Designing a minibinder against an SCP-like extracellular protein-like protein

The target is an SCP-like extracellular protein-like protein from Rhodobacterales.

Target sequence: MSKAGFAVVMMFVFSGCQTVTPPNVAQMVDPPQAAVNAGATFFALINQERSARGLRSLSANAGLAAAARDHAQDMVSNNYFSHDGRNGSSFSQRARAAGYTCAAAENIAFGQTSEAEVMTEWMNSSGHRRNILLSDARDYGLGRVGNMWVLMMGRGC

Starting binder sequence: MKFDIKLISSLNEDGEYTLDVEINGEKFVFELDLKKGEAKISEKPSKNNSFTPKEVIDILKEFLKK

The two are predicted to dock like this:
């Protein structure tokens, strides 16, 4: 039994390795853009509100986001709604434990089902809006577990 | 009967605290100054509220117990 048919097929496959680059560059762009849009929706929302008022843009901070997510998880797991952690921690202490020493304010929310909804509701109430519009803020961190939300604001440290 | 509850709250390093409670689409706002130990209830948007401020607090307390 001859293997000649397999050798001919293999030679054609090798000869075709230098074929045209994919014409559909959109596949490489679409997934990164979709991921950026999904992950950057709150970034765009908070910085649009601040830019409209002549305030500096905030950077997303991983330490503040981790502290915010952990507090949201604690509130969900232990069925409570408070700026005090179940261990008595303040938002400043939770941020500091995550390596951020200059947290300035905290907003929390329960029941909102999108970043746009929670931002709208915070901006429509003066106390919550004032925290988002802190003129000396440099960083933020957002955490969400289910419909529990935590936003931490920081002065850049 | 169940209530549809949404909450938002804010706190800053000066001890200024705000809590908004939405019950069945109706909003109530409570403001505290934690350093002075003072509290007030902001005006509601409707003149015919479904709940008194005390009833709102009682509903919220029962919600948070569960």
């Amino acid at each position: 039994m001859s293997k000649a048919g397999f050798a001919v097929v293999m030679m054609f496959v090798f000869s075709g390795c230098q074929t045209v680059t994919p014409p559909n560059v959109a596949q490489m762009v679409d997934p990164p853009q979709a991921a950026v849009n999904a992950g950057a929706t709150f970034f765009a929302l908070i910085n649009q509100e601040r830019s409209a008022r002549g305030l500096r843009s905030l950077s997303a901070n991983a330490g503040l986001a981790a502290a915010a997510r952990d507090h949201a998880q604690d509130m969900v797991s232990n069925n409570y709604f408070s700026h005090d952690g179940r261990n008595g921690s303040s938002f400043s202490q939770r941020a500091r434990a995550a390596g951020y020493t200059c947290a300035a304010a905290e907003n929390i929310a329960f029941g909102q089902t999108s970043e746009a909804e929670v931002m709208t509701e915070w901006m429509n109430s003066s106390g919550h809006r004032r925290n988002i519009l802190l003129s000396d803020a440099r960083d933020y961190g957002l955490g969400r577990v289910g419909n529990m939300w935590v936003l931490m604001m920081g002065r850049g440290c | 009967m169940k209530f549809d509850i949404k909450l938002i709250s804010s706190l800053n390093e000066d001890g200024e605290y705000t809590l908004d409670v939405e019950i069945n689409g109706e909003k109530f706002v409570f403001e505290l100054d934690l350093k002075k130990g003072e509290a007030k209830i902001s005006e509601k948007p409707s003149k015919n509220n479904s709940f008194t401020p005390k009833e709102v607090i009682d509903i919220l307390k029962e919600f948070l117990k569960k």

All structures and binding changes described here are computed predictions, not laboratory measurements.

1. What do L7N and D20S do to the starting binder, the first parent? They are predicted to weaken binding greatly. In the parent, L7 on strand 1 rests against target F81 and F110, while D20 on strand 2 hydrogen-bonds to target S125 and touches H128. The candidate cannot be placed reliably, so its contacts are unknown. A polar asparagine probably suits the two aromatic rings poorly, although its effect cannot be separated from that of D20S.

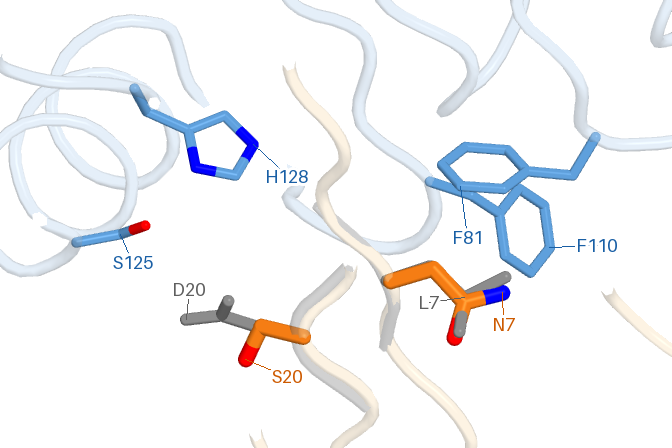
L7N and D20S near target F81, F110, S125 and H128, with old side chains in gray, new ones in orange and target residues in blue. The close-ups each come from a single predicted structure, whose polar contacts are dashed; the text counts only contacts that most of the models share.

2. How does the binder respond to two charge reversals in its loops, E13R and K65E? Computed binding goes down. Binder E13 forms a salt bridge with target R155. Arginine keeps the backbone hydrogen bond to target A104 but puts a positive charge beside R155, so attraction probably turns into repulsion. K65E removes only a glancing contact with target N79, making it the less likely cause.

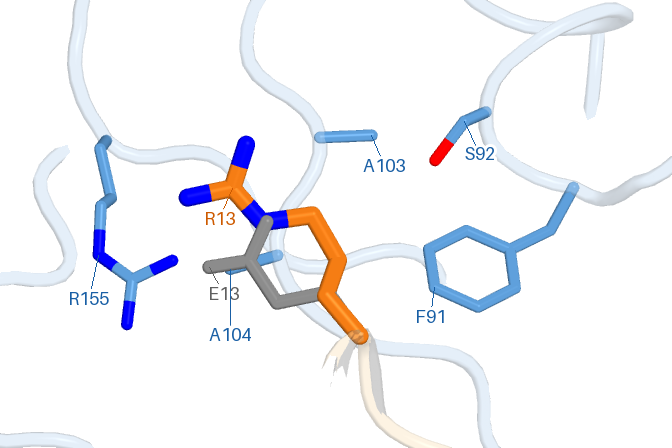
E13R near target A103, A104 and R155, with the old binder laid onto the new pose.

3. What follows from S9P together with E16D? The modelled interaction gets much weaker. Binder S9, on strand 1, sits among target F81, H83 and I108 and pairs its backbone with that of I108. Binder E16, on strand 2, forms a salt bridge with target R130. No dependable pose emerges for the candidate, but proline lacks an amide hydrogen and fits poorly in a strand, so disrupted backbone pairing is a reasonable inference.

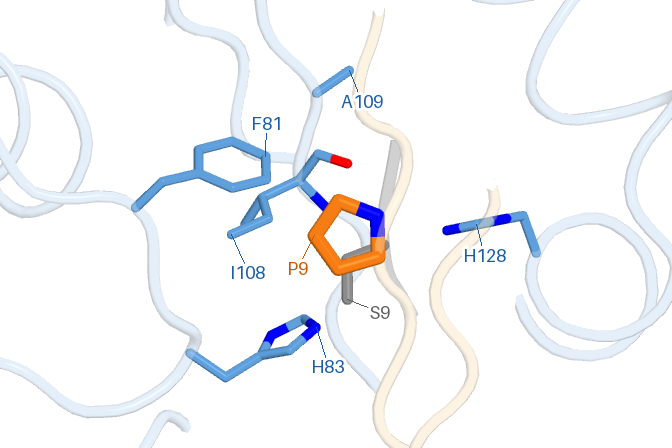
S9P beside target F81, H83, I108 and H128.

4. What happens when neighboring strand 1 side chains shrink through L7S and I8V? Predicted binding is sharply reduced. The parent's I8 nestles against target A109, E121, W122 and H128, while its L7 covers target F81 and F110. The candidate's placement is too uncertain to describe new contacts. Both substitutions remove nonpolar surface, which may leave both faces of the strand poorly packed.

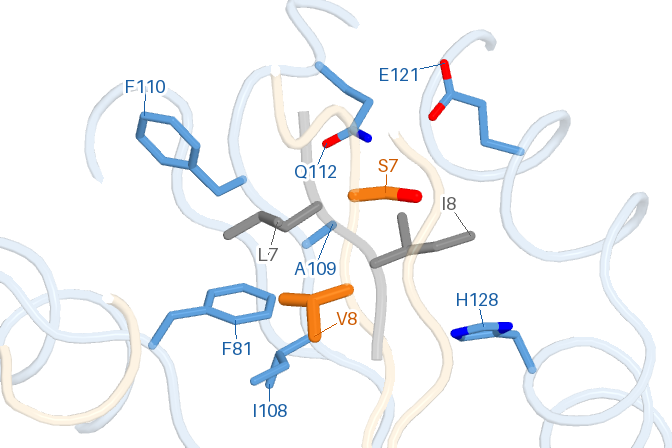
L7S and I8V near target F81, A109, F110 and H128, with the candidate laid onto the parent's pose.

5. How do the larger side chains of I8W and S10N fare? They are predicted to destabilize the complex. Binder W8 reaches the same target residues as isoleucine but loses its backbone hydrogen bond to H128. Binder N10 hydrogen-bonds to target H83 and H128, as serine does, and also touches G127. The pose shifts, and binder T18 and D20 no longer lie against target H128. The added bulk may be displacing the binder.

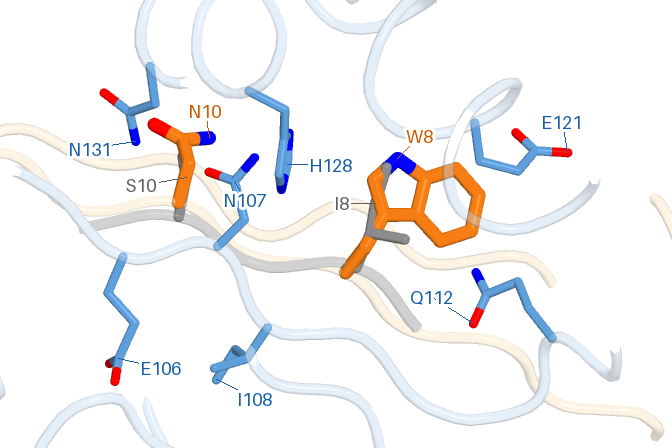
I8W and S10N near target N107, E121 and H128, with the old binder laid onto the new pose.

6. What is the effect of L11A with E13Y? The modelled interaction gets weaker. Binder L11, on strand 1, lies against target H83 and F91 and pairs its backbone with E106. Alanine gives up these contacts and meets target H128 instead. Binder Y13 loses the links to target A104 and R155, settling against R130 and L134. In the shifted pose, binder K6 also loses its salt bridge to target E117. The original residues seem to help keep the strand aligned.

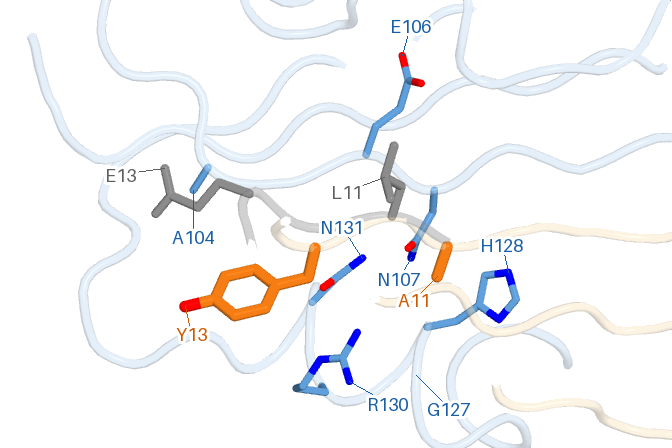
L11A and E13Y near target A104, E106, H128 and R130.

7. Where does computed binding go with L7F and S9D? It goes down steeply. The candidate has no trustworthy pose, so only the parent offers clues. Aspartate would bring a charge into the snug site formed by target F81, H83 and I108, where shedding water could be costly. Phenylalanine keeps binder position 7 nonpolar, but its rigid ring may fit target F81 and F110 less well than leucine. Either could be responsible.

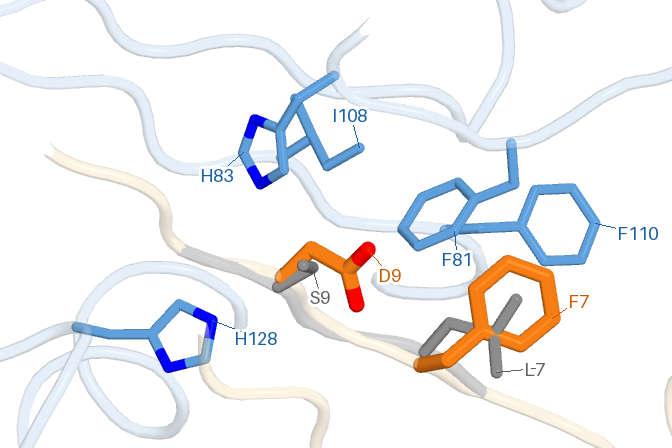
L7F and S9D near target F81, H83, I108 and F110.

8. What do S9A and E13D do together? Predicted binding is essentially unchanged, and the parent stays. Although the pose shifts, binder A9 keeps serine's packing and its backbone pairing with target I108, losing the side-chain hydrogen bond to H83. Binder D13 still forms the salt bridge with target R155. This suggests that small size matters more than the hydroxyl at position 9, and charge more than length at position 13.

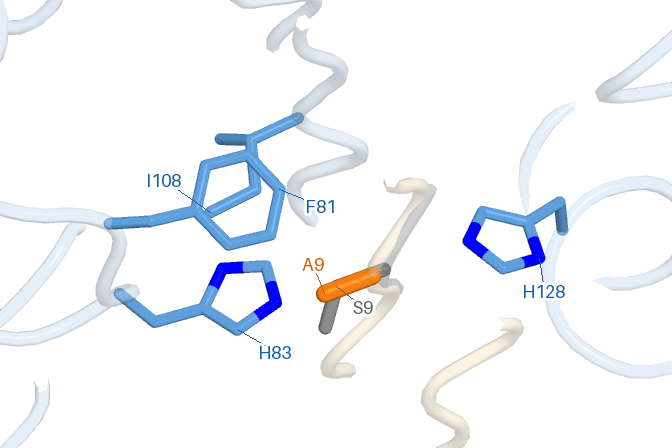
S9A beside target F81, H83, I108 and H128, with the old binder laid onto the new pose.

9. How does a candidate carrying L7Q and I8Y compare with the parent? Its modelled interaction is far weaker. Binder Q7 keeps the backbone pairing with target F110 but no longer packs against that residue. Binder Y8 retains isoleucine's neighbors while losing the backbone hydrogen bond to target H128. As in the candidate with I8W, the pose shifts and strand 2 loses its packing against H128. Polarity at position 7 and bulk at position 8 may both contribute.

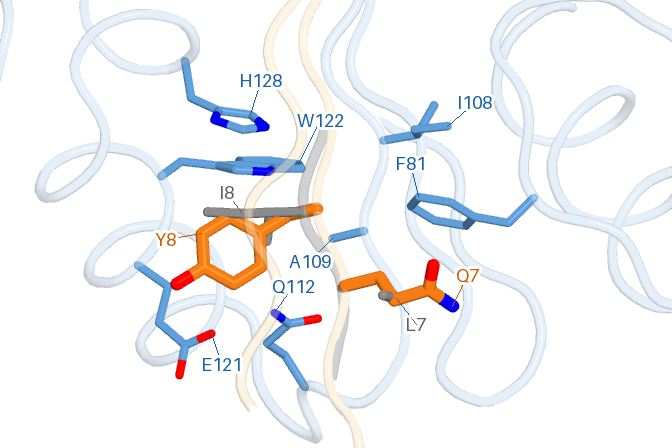
L7Q and I8Y near target F81, A109, E121, W122 and H128.

10. What comes of the aromatic substitutions L7Y and F63W? They are predicted to destabilize the complex severely. Binder Y7 still touches target F81 and F110 but loses the backbone hydrogen bond to Q112. On the binder's helix, F63 leans on target F110, whereas tryptophan only grazes it. The larger rings may compete for room around F110, though these modest contact changes do not fully explain so large a drop.

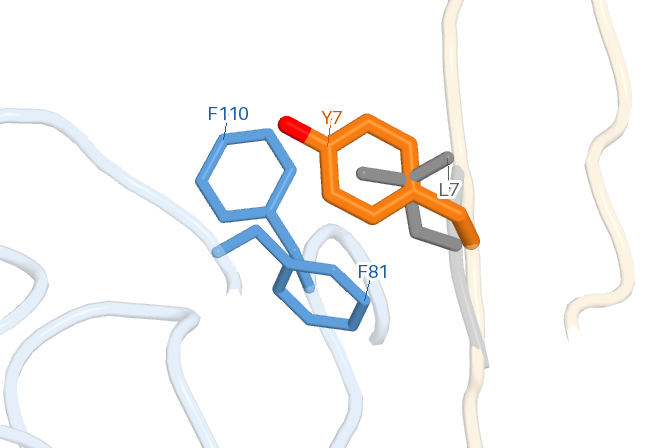
L7Y beside target F81 and F110.

11. What happens with Y17L on strand 2 and L64F on the helix? Predicted binding is improved, and this candidate becomes the parent. Binder L17 touches target H83, as tyrosine does. Binder L64 only skims target N79 and F81, whereas phenylalanine packs against F81 and makes a backbone hydrogen bond with target F14. Binder K6 gains a salt bridge to target E121, while binder E16 loses its own to target R130. The added aromatic packing is a plausible source of the gain, but neither substitution is tested alone.

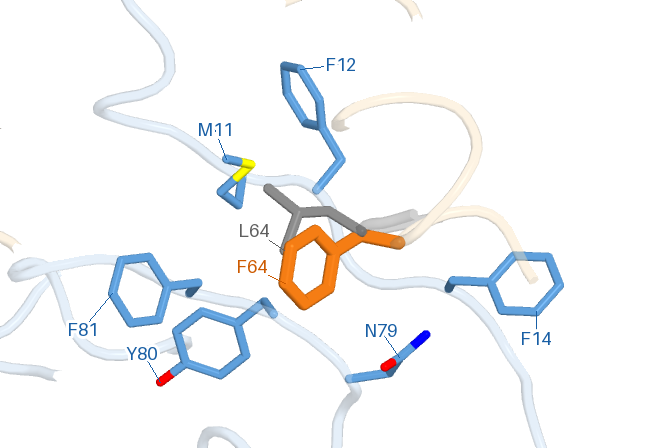
L64F near target F14, N79, Y80 and F81, with the old binder laid onto the new pose.

12. How does this parent respond to L17R and K66H? Computed binding goes down. Binder R17 stays against target H83 and adds a salt bridge to D84, while the binder's last residue trades faint contacts around target F14 for one with N79. Elsewhere, binder F64 loses its backbone bond to target F14, binder K6 its bridge to target E121, and binder T18 its contact with target H128. The new salt bridge apparently fails to offset these losses.

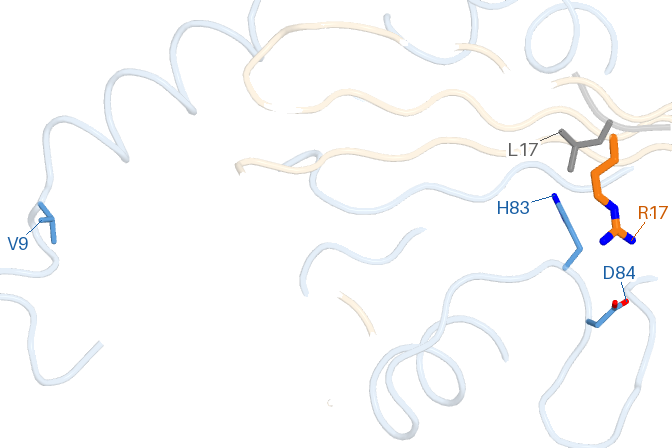
L17R near target V9, H83 and D84.

13. What results from D20Q with F63K? The pair is predicted to strengthen binding, and both substitutions join Y17L and L64F in the new parent. Binder Q20 gives up aspartate's hydrogen bond to target S125 and its contact with H128, merely brushing E121 and S125. Binder K63 still lies against target F110, presumably through its hydrocarbon stem. The contacts do not explain the gain, though removing a negative charge near target E121 might help.

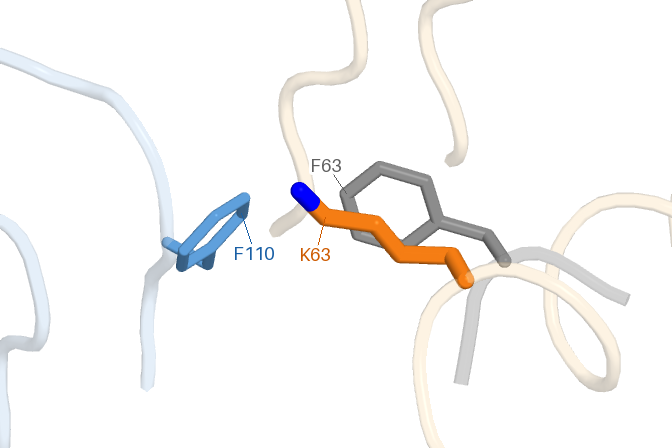
F63K beside target F110.

14. What do S10T and F64H do to the modelled interaction? It gets much weaker. Binder T10 adds hydrogen bonds to target E106, N107 and N131, among others. However, the parent's F64 now nests among target N79, Y80, F81 and F110, and histidine leaves that patch for target V13. Binder K63 also loses touch with target F110. Losing the aromatic cluster probably outweighs the new hydrogen bonds, although threonine may carry a cost of its own.

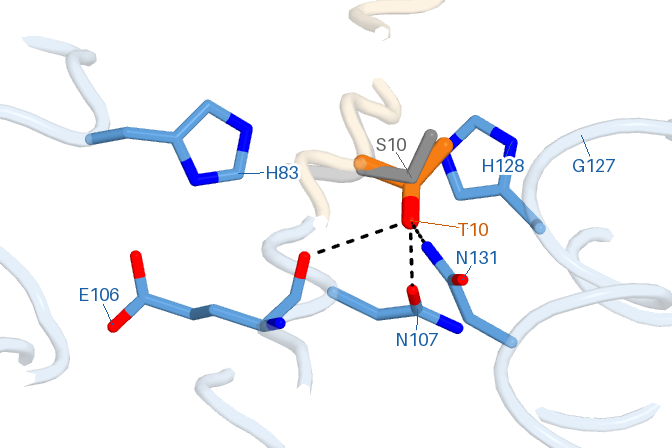
S10T near target E106, N107, H128 and N131.

15. How does the combination of I8T and L11Y fare? Predicted binding is reduced. Binder T8 keeps contact with target W122 and H128 and hydrogen-bonds to the latter, but it loses A109 and E121, and the pose shifts. Binder Y11 preserves leucine's contacts, including target H83 and F91. The likelier cause is therefore threonine, which is smaller and more polar than isoleucine and appears to underfill its site.

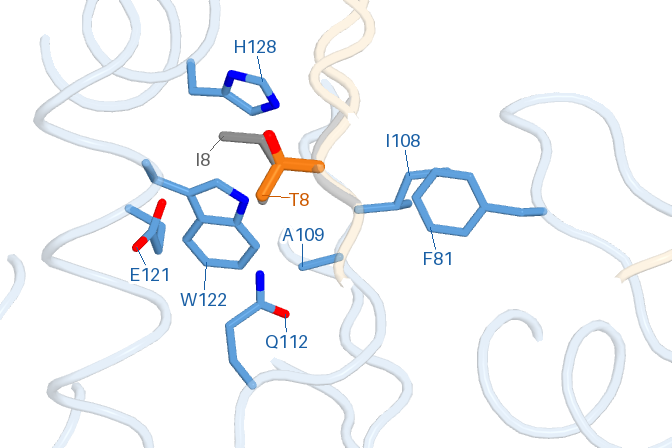
I8T near target A109, E121, W122 and H128.

16. What is the result of S9I with P53L? The pair is predicted to weaken binding substantially. Binder I9 keeps serine's backbone hydrogen bonds but lacks the side-chain bond to target H83. The pose shifts, and binder L17 also parts from H83. Since the candidate with S9A tolerates losing the hydroxyl, crowding by isoleucine is the better explanation. P53L removes only a slight contact with target F6, though an effect on the binder's helix remains possible.

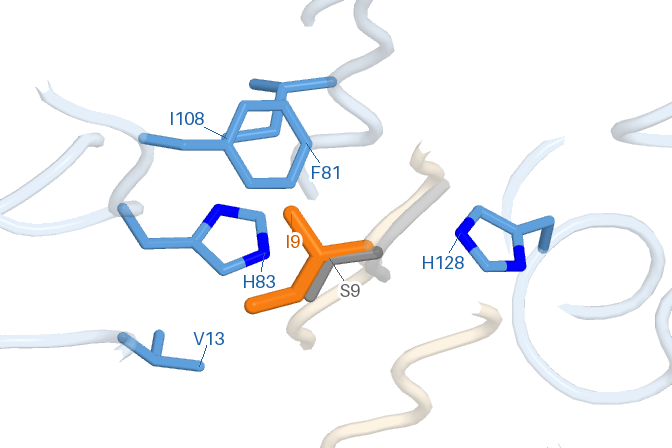
S9I near target F81, H83, I108 and H128.

The best design overall is candidate 13, which carries Y17L, D20Q, F63K and L64F. Its predicted binding is far stronger than that of the starting binder, and its interface is modelled with confidence.

Final binder sequence: MKFDIKLISSLNEDGELTLQVEINGEKFVFELDLKKGEAKISEKPSKNNSFTPKEVIDILKEKFKK

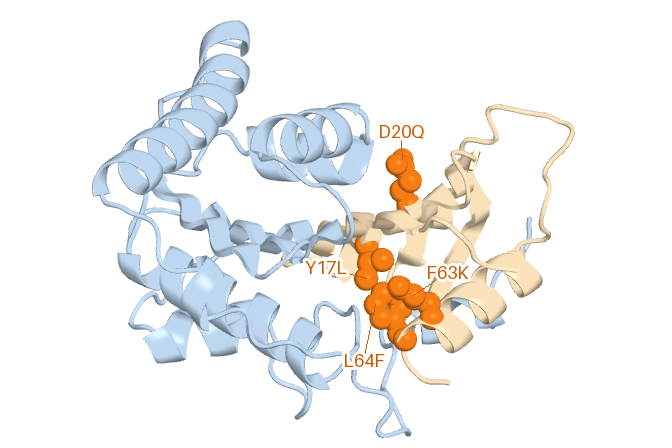
The whole final complex, with the target in pale blue, the binder in pale orange and side chains that differ from the start as orange spheres.

The predictions favor a binder whose first strand pairs its backbone with target F110, I108 and E106 through binder positions 7, 9 and 11. Because substitutions always come in pairs here, the preferences at single positions are inferences. Position 7 appears to want leucine against target F81 and F110, since every candidate with a polar or aromatic replacement loses heavily. Position 8 suits isoleucine against target A109, W122 and H128, with neither smaller side chains nor large rings favored. Position 9 should stay serine or alanine, avoiding proline, charge and bulk. Serine at 10 and leucine at 11 remain the best-supported choices. Flanking this stretch, the favored design has an acidic residue at 13 facing target R155 and lysine at 6 facing target E117.

Beyond that strand, the predictions favor phenylalanine over histidine at binder position 64, against target Y80, F81 and F110. Binder L17, Q20 and K63 all belong to improved candidates, though their separate contributions are unknown. In the final model, binder F30, L32, I57 and L60 also make nonpolar contacts with target F6, A7, V9 and F12, respectively. Throughout, the predictions favor well-fitted nonpolar packing around an undisturbed strand, and they disfavor gaining hydrogen bonds or salt bridges at its expense.